# A minibinder on gamma-glutamylaminecyclotransferase

The starting design is a 69-residue, three-helix minibinder that meets gamma-glutamylaminecyclotransferase mainly through its second helix, the central loop after it and the beginning of its third helix.

Target sequence: MALVFVYGTLKRGQPNHRVLRDGAHGSAAFRARGRTLEPYPLVIAGEHNIPWLLHLPGSGRLVEGEVYAVDERMLRFLDDFESCPALYQRTVLRVQLLEDRAPGAEEPPAPTAVQCFVYSRATFPPEWAQLPHHDSYDSEGPHGLRYNPRENR

Starting binder sequence: QSAEEAAREARRQELMAEARAAFEEYRRRTGGSGKLTFDEAVDIFWDPSDDVEDRKLTLEVLQEILAAQ

Co-folded model of the target and the binder:
Amino acid sequence: MALVFVYGTLKRGQPNHRVLRDGAHGSAAFRARGRTLEPYPLVIAGEHNIPWLLHLPGSGRLVEGEVYAVDERMLRFLDDFESCPALYQRTVLRVQLLEDRAPGAEEPPAPTAVQCFVYSRATFPPEWAQLPHHDSYDSEGPHGLRYNPRENR
Amino acid sequence: QSAEEAAREARRQELMAEARAAFEEYRRRTGGSGKLTFDEAVDIFWDPSDDVEDRKLTLEVLQEILAAQ
């Protein structure tokens, strides 16, 4: 089992989340919400308003996302799905695990940090690094830039 | 040659035509006349909502068009 941090369209409620639930691809089990320990630029960029995590550790913001435990089959599928290594690169980053609490719940245990695989862009148009940096992605979020899928083009 | 290979080739040709049309529209809109970079081609045509086979075919198509420039 490996840990994968997802920050964009693979998150729950986002357009590609069903890919993680499809047992034909392998297994993926939700572990926690998470936030990166180092900042990264998360930008909405391009002709189709796609979320991109830029591999510039130390720049941008702490990025919120989700951590999944995946088997080797799912990891190989995700590499294909993200078109690695030509488009995205799979690297490792540290993620602080976040717990959900009901109001009035007992004090939660101290936050835990884990190493996760992440899919990010190592090469990109230089002007993308100057776009607004986000700490989270929602395809229907307040940024006003909707993801534009192929069927709407 | 199998029916599956024929279907894959038909889909690839469809994506090729769509990519060429998208690139011509991009050049017309931006006034550009130079070669496209890989990053520009991805920005114009790659779609994260495509299923895995279409995502693979798209990269093959983009690489072919870029190599022919």
């Amino acid at each position: 089992m490996a840990l994968v941090f997802v920050y964009g369209t693979l998150k729950r409620g986002q357009p590609n989340h069903r890919v993680l639930r499809d047992g034909a691809h392998g297994s993926a089990a939700f572990r926690a919400r998470g936030r990166t320990l180092e900042p990264y630029p998360l930008v909405i960029a391009g002709e189709h308003n796609i979320p991109w995590l830029l591999h510039l550790p130390g720049s941008g913001r702490l990025v919120e996302g989700e951590v999944y435990a995946v088997d080797e089959r799912m990891l190989r599928f995700l590499d294909d799905f993200e078109s690695c290594p030509a488009l995205y690169q799979r690297t490792v980053l540290r993620v602080q695990l976040l717990e959900d609490r009901a109001p009035g719940a007992e004090e939660p245990p101290a936050p835990t940090a884990v190493q996760c695989f992440v899919y990010s862009r190592a090469t990109f148009p230089p002007e993308w690094a100057q776009l607004p940096h986000h700490d989270s992605y929602d395809s229907e979020g307040p940024h006003g830039l909707r993801y534009n899928p192929r069927e709407n083009r | 040659q199998s029916a599956e290979e024929a279907a894959r080739e038909a889909r690839r040709q469809e994506l090729m035509a769509e990519a060429r049309a998208a690139f011509e529209e991009y050049r017309r809109r931006t006034g550009g006349s130079g070669k496209l970079t890989f990053d520009e081609a991805v920005d114009i045509f790659w779609d994260p909502s495509d299923d895995v086979e279409d995502r693979k075919l798209t990269l093959e198509v983009l690489q072919e068009i870029l190599a022919a420039q």

Helix 2 lies against the target's Leu87 and its Gly46–His48 loop. The binder's central loop, Trp46 to Asp50, reaches the target's Trp52, Tyr147 and Arg150, while helix 3 covers the target's Phe77 and Phe81.

All structures and binding effects here are computed, and none has been measured. Each variant carries one change to the parent, the best design up to that point.

## The central loop and helix 3

Does the S49Q variant hold on to the target more tightly? Seemingly not; its predicted grip stays similar. The binder's Ser49 hydrogen-bonds to the target's Tyr147. Glutamine gives up that bond but rests against both Tyr147 and Pro15, perhaps an even trade. The parent keeps serine.

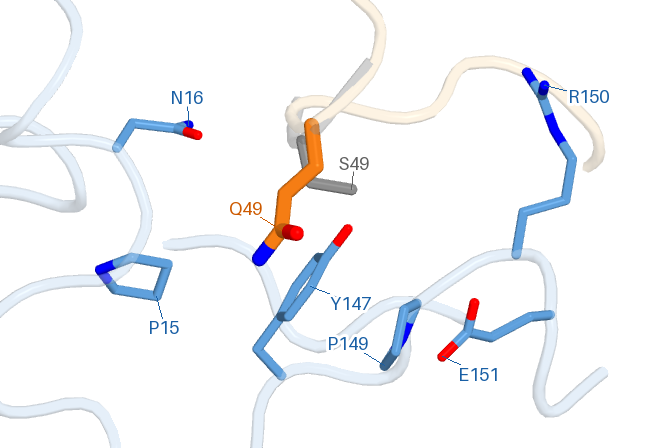
S49Q near the target's Pro15 and Tyr147, with the old side chain in gray, the new one in orange and target residues in blue. Dashes in these pictures mark polar contacts in a single prediction; some don't hold up in repeat predictions, and the text doesn't count them.

Is binding gained or reduced with L59R? Neither; it is predicted to be unchanged, and leucine stays. In helix 3, Leu59 leans on the target's Ser83. Arginine instead forms a salt bridge with the target's Asp80 and a hydrogen bond to its backbone, while the binder's Trp46 loses contact with the target's Trp52. The gains and losses may cancel.

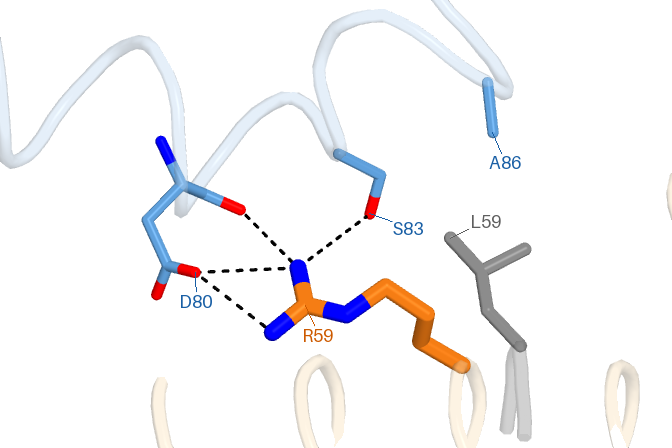
L59R with the target's Asp80, Ser83 and Ala86.

Does P48V render the binder less effective at binding the target? No; it is modelled as about equally effective. Valine preserves the loop proline's packing against the target's Ile50 and Tyr147 and its backbone hydrogen bond to Asn16. It adds a backbone bond to Tyr147, but the binder's Asp50 loses its salt bridge to the target's Arg150. Either compact, nonpolar residue seems to fit, and proline is retained.

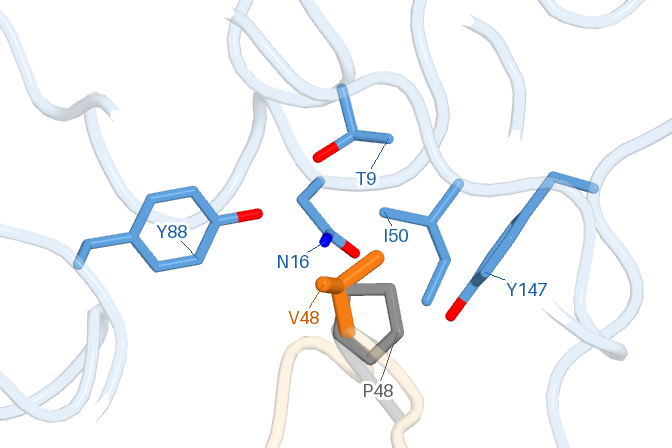
P48V among the target's Asn16, Ile50 and Tyr147.

## Helices 1 and 2 and their link

How should the F38V variant be ranked against the parent in binding the target? Below it, by prediction, so the change is dropped. Phe38 in helix 2 covers the target's Ala86 and Leu87. With valine, the binder cannot be placed reliably on the target. The short side chain probably fails to reach this nonpolar patch.

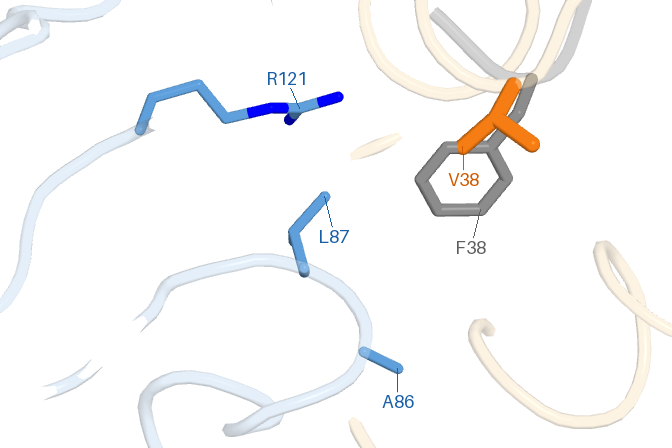
F38V beside the target's Ala86, Leu87 and Arg121.

Does the Y26F variant hold on to the target more tightly? Apparently not; the computed grip is much the same. Tyr26 in helix 1 has no lasting contact with the target, and phenylalanine only grazes the target's Glu47. The hydroxyl seems to matter little, and the parent is unchanged.

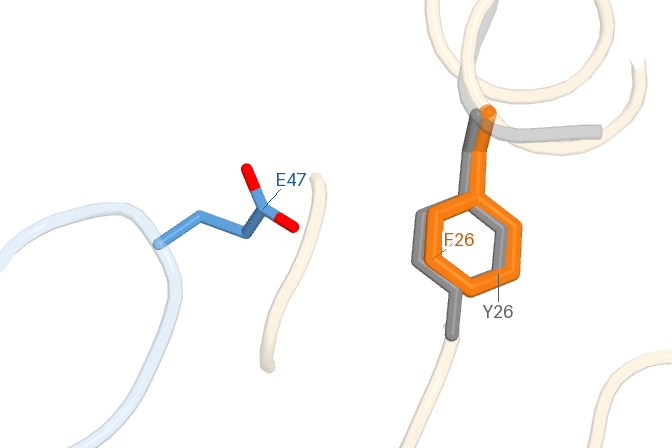
Y26F near the target's Glu47.

Is binding gained or reduced with K35E? Neither, in the prediction, and lysine remains. The position lies in the link between helices 1 and 2, where neither side chain steadily touches the target. That distance may be why reversing the charge makes so little difference.

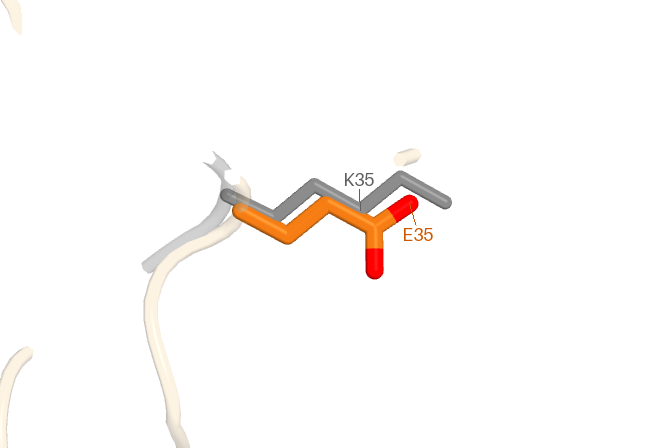
K35E, with no target residue near enough to be drawn.

## The central loop and its flanks

Does V52P render the binder less effective at binding the target? No; it is predicted to be more effective, and this variant becomes the parent. Valine and proline both sit against the target's Phe77 and Phe81, so the contacts do not explain the gain. Proline often suits the first turn of a helix, and it may steady the start of helix 3 while still offering those rings a nonpolar surface.

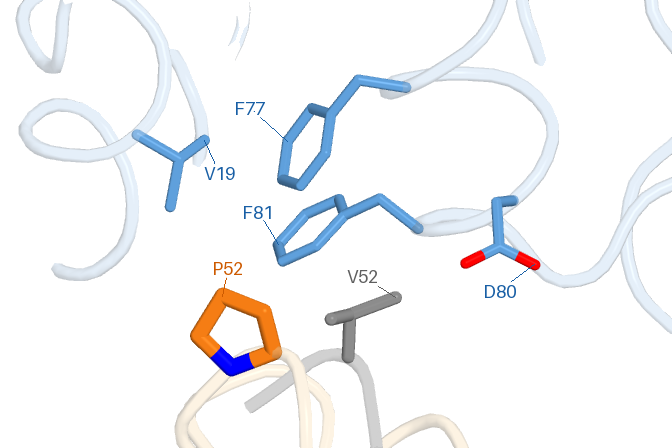
V52P facing the target's Phe77 and Phe81.

How should the D43Y variant be ranked against the parent? Below it in predicted binding, so aspartate stays. Asp43 in helix 2 nestles against the target's Gly46 and Glu47 and hydrogen-bonds to the Glu47 backbone, despite their like charges. Tyrosine leaves the binding arrangement uncertain. Its ring probably cannot reproduce the close fit of a short polar group.

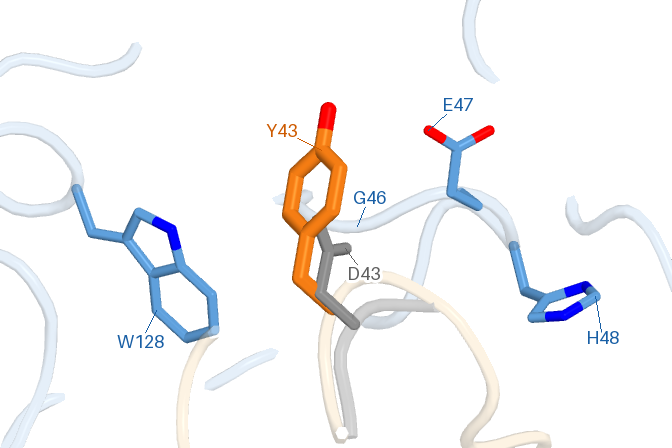
D43Y beside the target's Gly46, Glu47 and His48.

Does the D47S variant hold on to the target more tightly? Seemingly not; its predicted grip loosens greatly, and it is set aside. The binder's Asp47 hydrogen-bonds to the target's Tyr147 and the backbone of Arg150, and lies against Pro149, Arg150 and Arg153. No dependable complex emerges with serine, which likely lacks the reach and negative charge for this arginine-lined site.

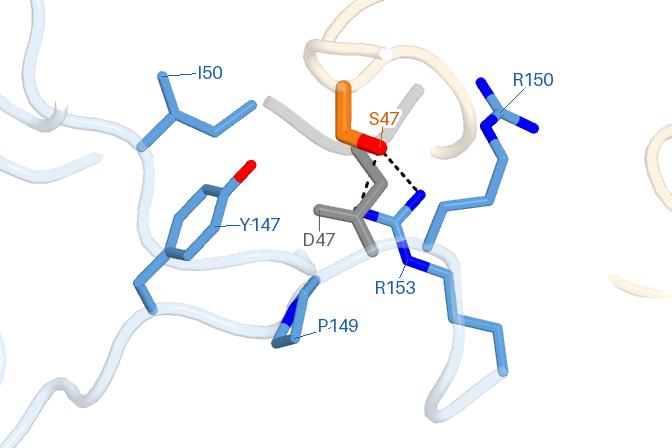
D47S with the target's Tyr147, Pro149, Arg150 and Arg153.

## Helices 1 and 3

Is binding gained or reduced with Y26R? Gained, according to the prediction, and arginine is carried forward. Where tyrosine only brushes the target's Glu47, arginine forms a salt bridge with it. The binder's Asp43 also gains a backbone hydrogen bond to the target's His48, and its Trp46 reaches Tyr88. Since phenylalanine makes little difference here, the long, positively charged side chain is the likely benefit.

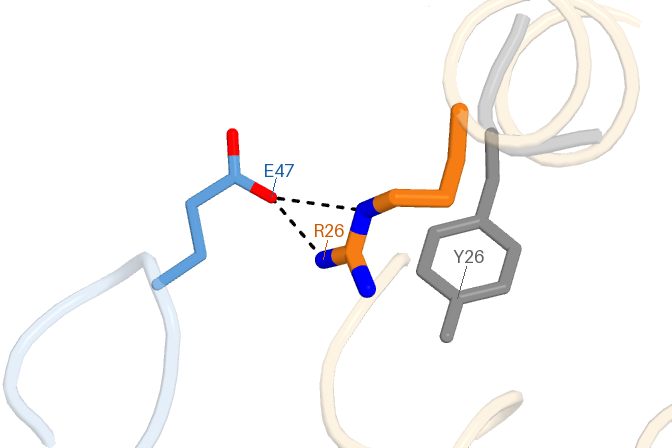
Y26R near the target's Glu47.

Does T58I render the binder less effective at binding the target? No; it is computed to be more effective, and isoleucine joins the parent. Both residues at this helix 3 position merely skim the target's Arg150. The new contacts arise in the binder's central loop, where Asp47 forms a salt bridge with the target's Arg153 and Pro48 meets Thr9. Isoleucine may help indirectly, by firming up the binder behind that loop.

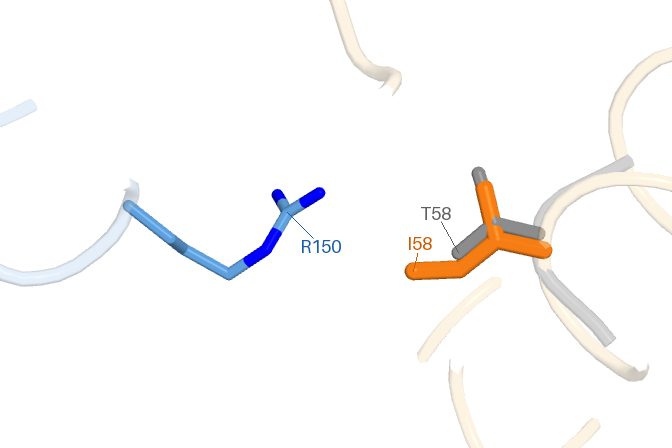
T58I near the target's Arg150.

How should the L59S variant be ranked against the parent? Its predicted binding ranks lower, and leucine is kept. Leucine rests on the target's Ser83, which serine scarcely reaches. Because arginine is tolerated at this position, side-chain size probably matters more than strictly nonpolar character.

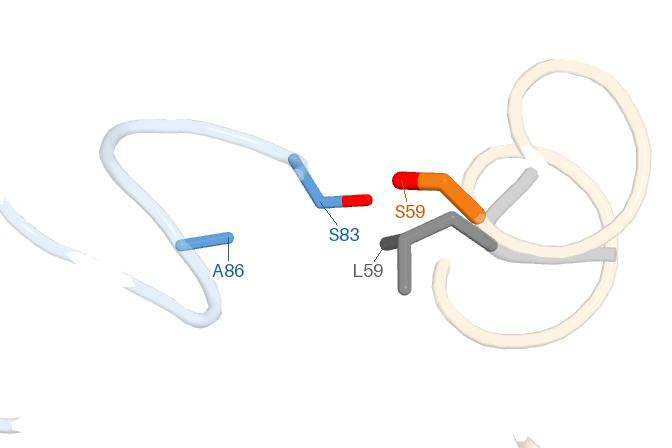
L59S beside the target's Ser83 and Ala86.

## Helix 2 and the adjoining loops

Does the D43E variant hold on to the target more tightly? Seemingly not; its modelled grip is far looser, so the change is discarded. Glutamate still touches the target's Gly46, but a backbone-to-backbone bond with Glu47 replaces aspartate's hydrogen bonds to Glu47 and His48. The binder's Trp46 also loses the target's Ile50 and Tyr88. The charge is the same, so, as with tyrosine, the side chain is probably too long for this spot.

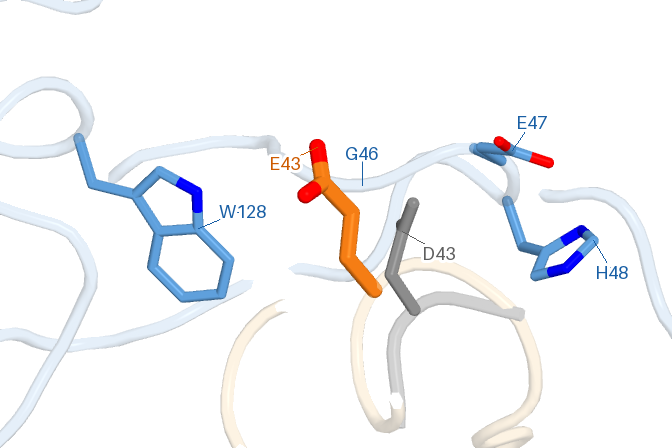
D43E beside the target's Gly46, Glu47 and His48.

Is binding gained or reduced with D47N? Sharply reduced, by prediction, and aspartate remains. Asparagine loses the hydrogen bond to the target's Tyr147 and the salt bridge to Arg153, bonding instead to His48 and the backbones of Asn148 and Arg150. The binder shifts on the target, and its Asp43 lets go of the Gly46–His48 loop. Asparagine is close to aspartate in size, so this result and the serine one together suggest that the site needs a carboxylate.

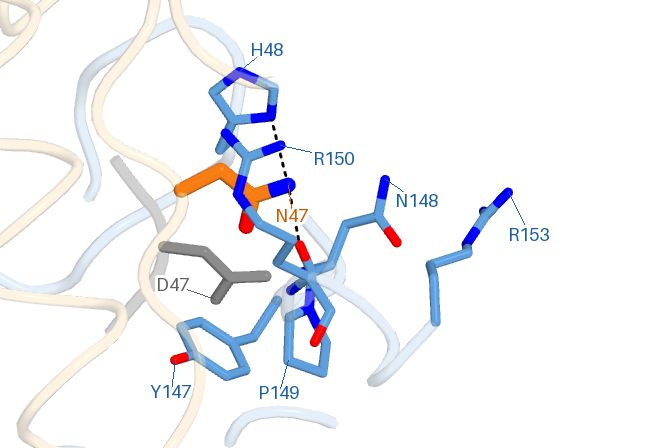
D47N among the target's His48, Tyr147, Arg150 and Arg153.

Does L36Y render the binder less effective at binding the target? No; the prediction makes it more effective, and it becomes the parent. Neither residue, in the link before helix 2, has a steady target contact. Elsewhere, the binder's Arg26 settles against the target's Glu47, while its Ile44 loses a backbone bond to His48. These shifts do not clearly account for the gain, which may come from packing within the binder.

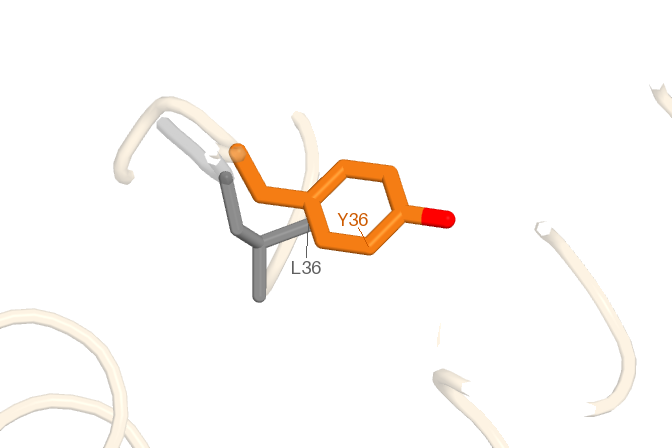
L36Y, with no target residue close enough to be shown.

How should the D39M variant be ranked against the parent? About level in predicted binding, so it is not adopted. Asp39 in helix 2 forms a salt bridge with the target's Arg121 and touches Pro125. Methionine gives up the bridge but spreads over Trp52, Arg121, Pro125 and Trp128. The added packing plausibly makes up for the lost charge pairing.

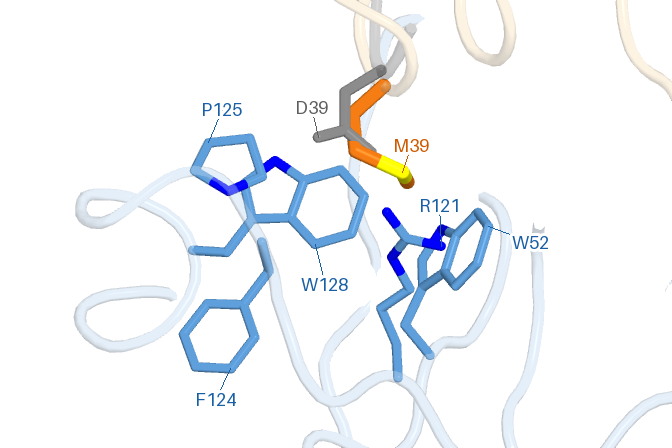
D39M among the target's Trp52, Arg121, Pro125 and Trp128.

Does the F38Y variant hold on to the target more tightly? Seemingly not; the predicted grip is much weaker, and phenylalanine stays. In place of Phe38's fit against the target's Ala86 and Leu87, tyrosine gives no trustworthy placement of the binder. Its hydroxyl may crowd the site or be buried without a partner. Alongside valine, this suggests a need for both the right size and a nonpolar tip.

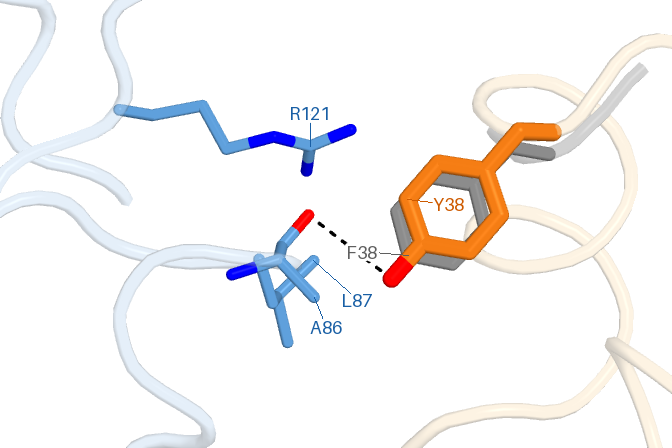
F38Y beside the target's Ala86, Leu87 and Arg121.

Is binding gained or reduced with S49I? Greatly reduced, as computed, so serine is kept. Isoleucine trades the hydrogen bond to the target's Tyr147 for packing against Pro15 and Tyr147. Glutamine makes much the same trade harmlessly, so the lost bond alone is an unlikely explanation. The branched, nonpolar side chain may disturb the loop, since the binder's Trp46 loses the target's Tyr88 and its Asp47 no longer lies against Arg153.

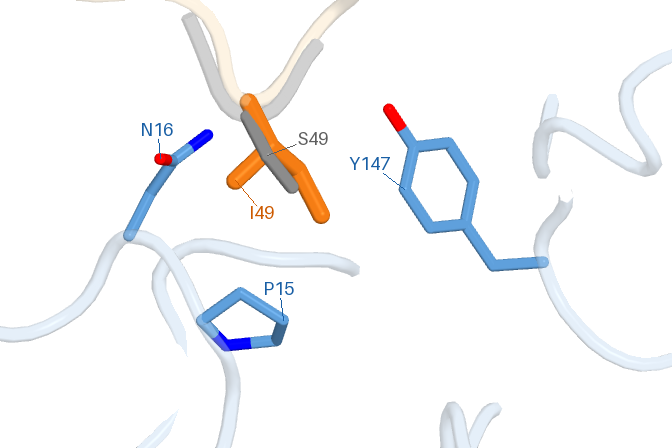
S49I near the target's Pro15, Asn16 and Tyr147.

## The resulting complex

The best design combines V52P, Y26R, T58I and L36Y. It is predicted to bind far better than the starting design, with a confidently modelled interface.

Final binder sequence: QSAEEAAREARRQELMAEARAAFEERRRRTGGSGKYTFDEAVDIFWDPSDDPEDRKLILEVLQEILAAQ

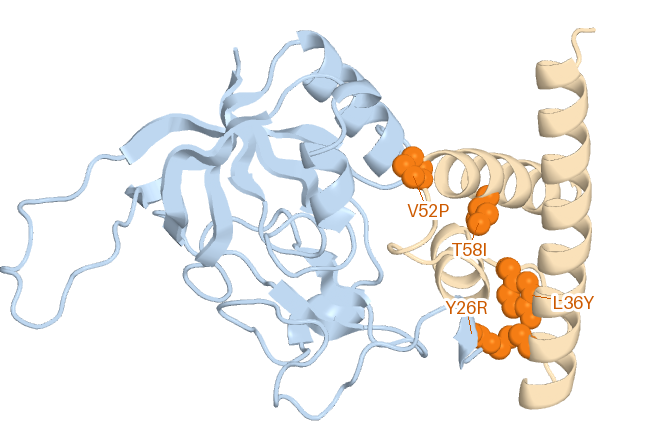
The final complex, with the target in pale blue, the binder in pale orange and side chains that differ from the start as orange spheres.

## What the target wants from a binder

The predictions favor keeping three binder residues exactly: Phe38 on the target's Ala86 and Leu87, Asp43 against its Gly46–His48 loop, and Asp47 beside its Tyr147, Arg150 and Arg153. Even the conservative changes F38Y, D43E and D47N carry large predicted costs. The binder's Val42, Phe45, Trp46 and Arg55 also line the interface, though no variant tests them.

Around this center, the predictions favor arginine at binder position 26 to pair with the target's Glu47, and proline at 52 against its Phe77 and Phe81. They also favor isoleucine at 58 and tyrosine at 36, which have little or no target contact and may support the binder's own shape.

There is more freedom at binder position 39, which takes aspartate or methionine, and at 48, which takes proline or valine. Position 49 does best in the predictions with polar serine or glutamine, and 59 with something as substantial as leucine or arginine. Changes to avoid are isoleucine at 49, a small side chain at 59, a smaller or hydroxyl-bearing one at 38, a longer one at 43 and any loss of the negative charge at 47.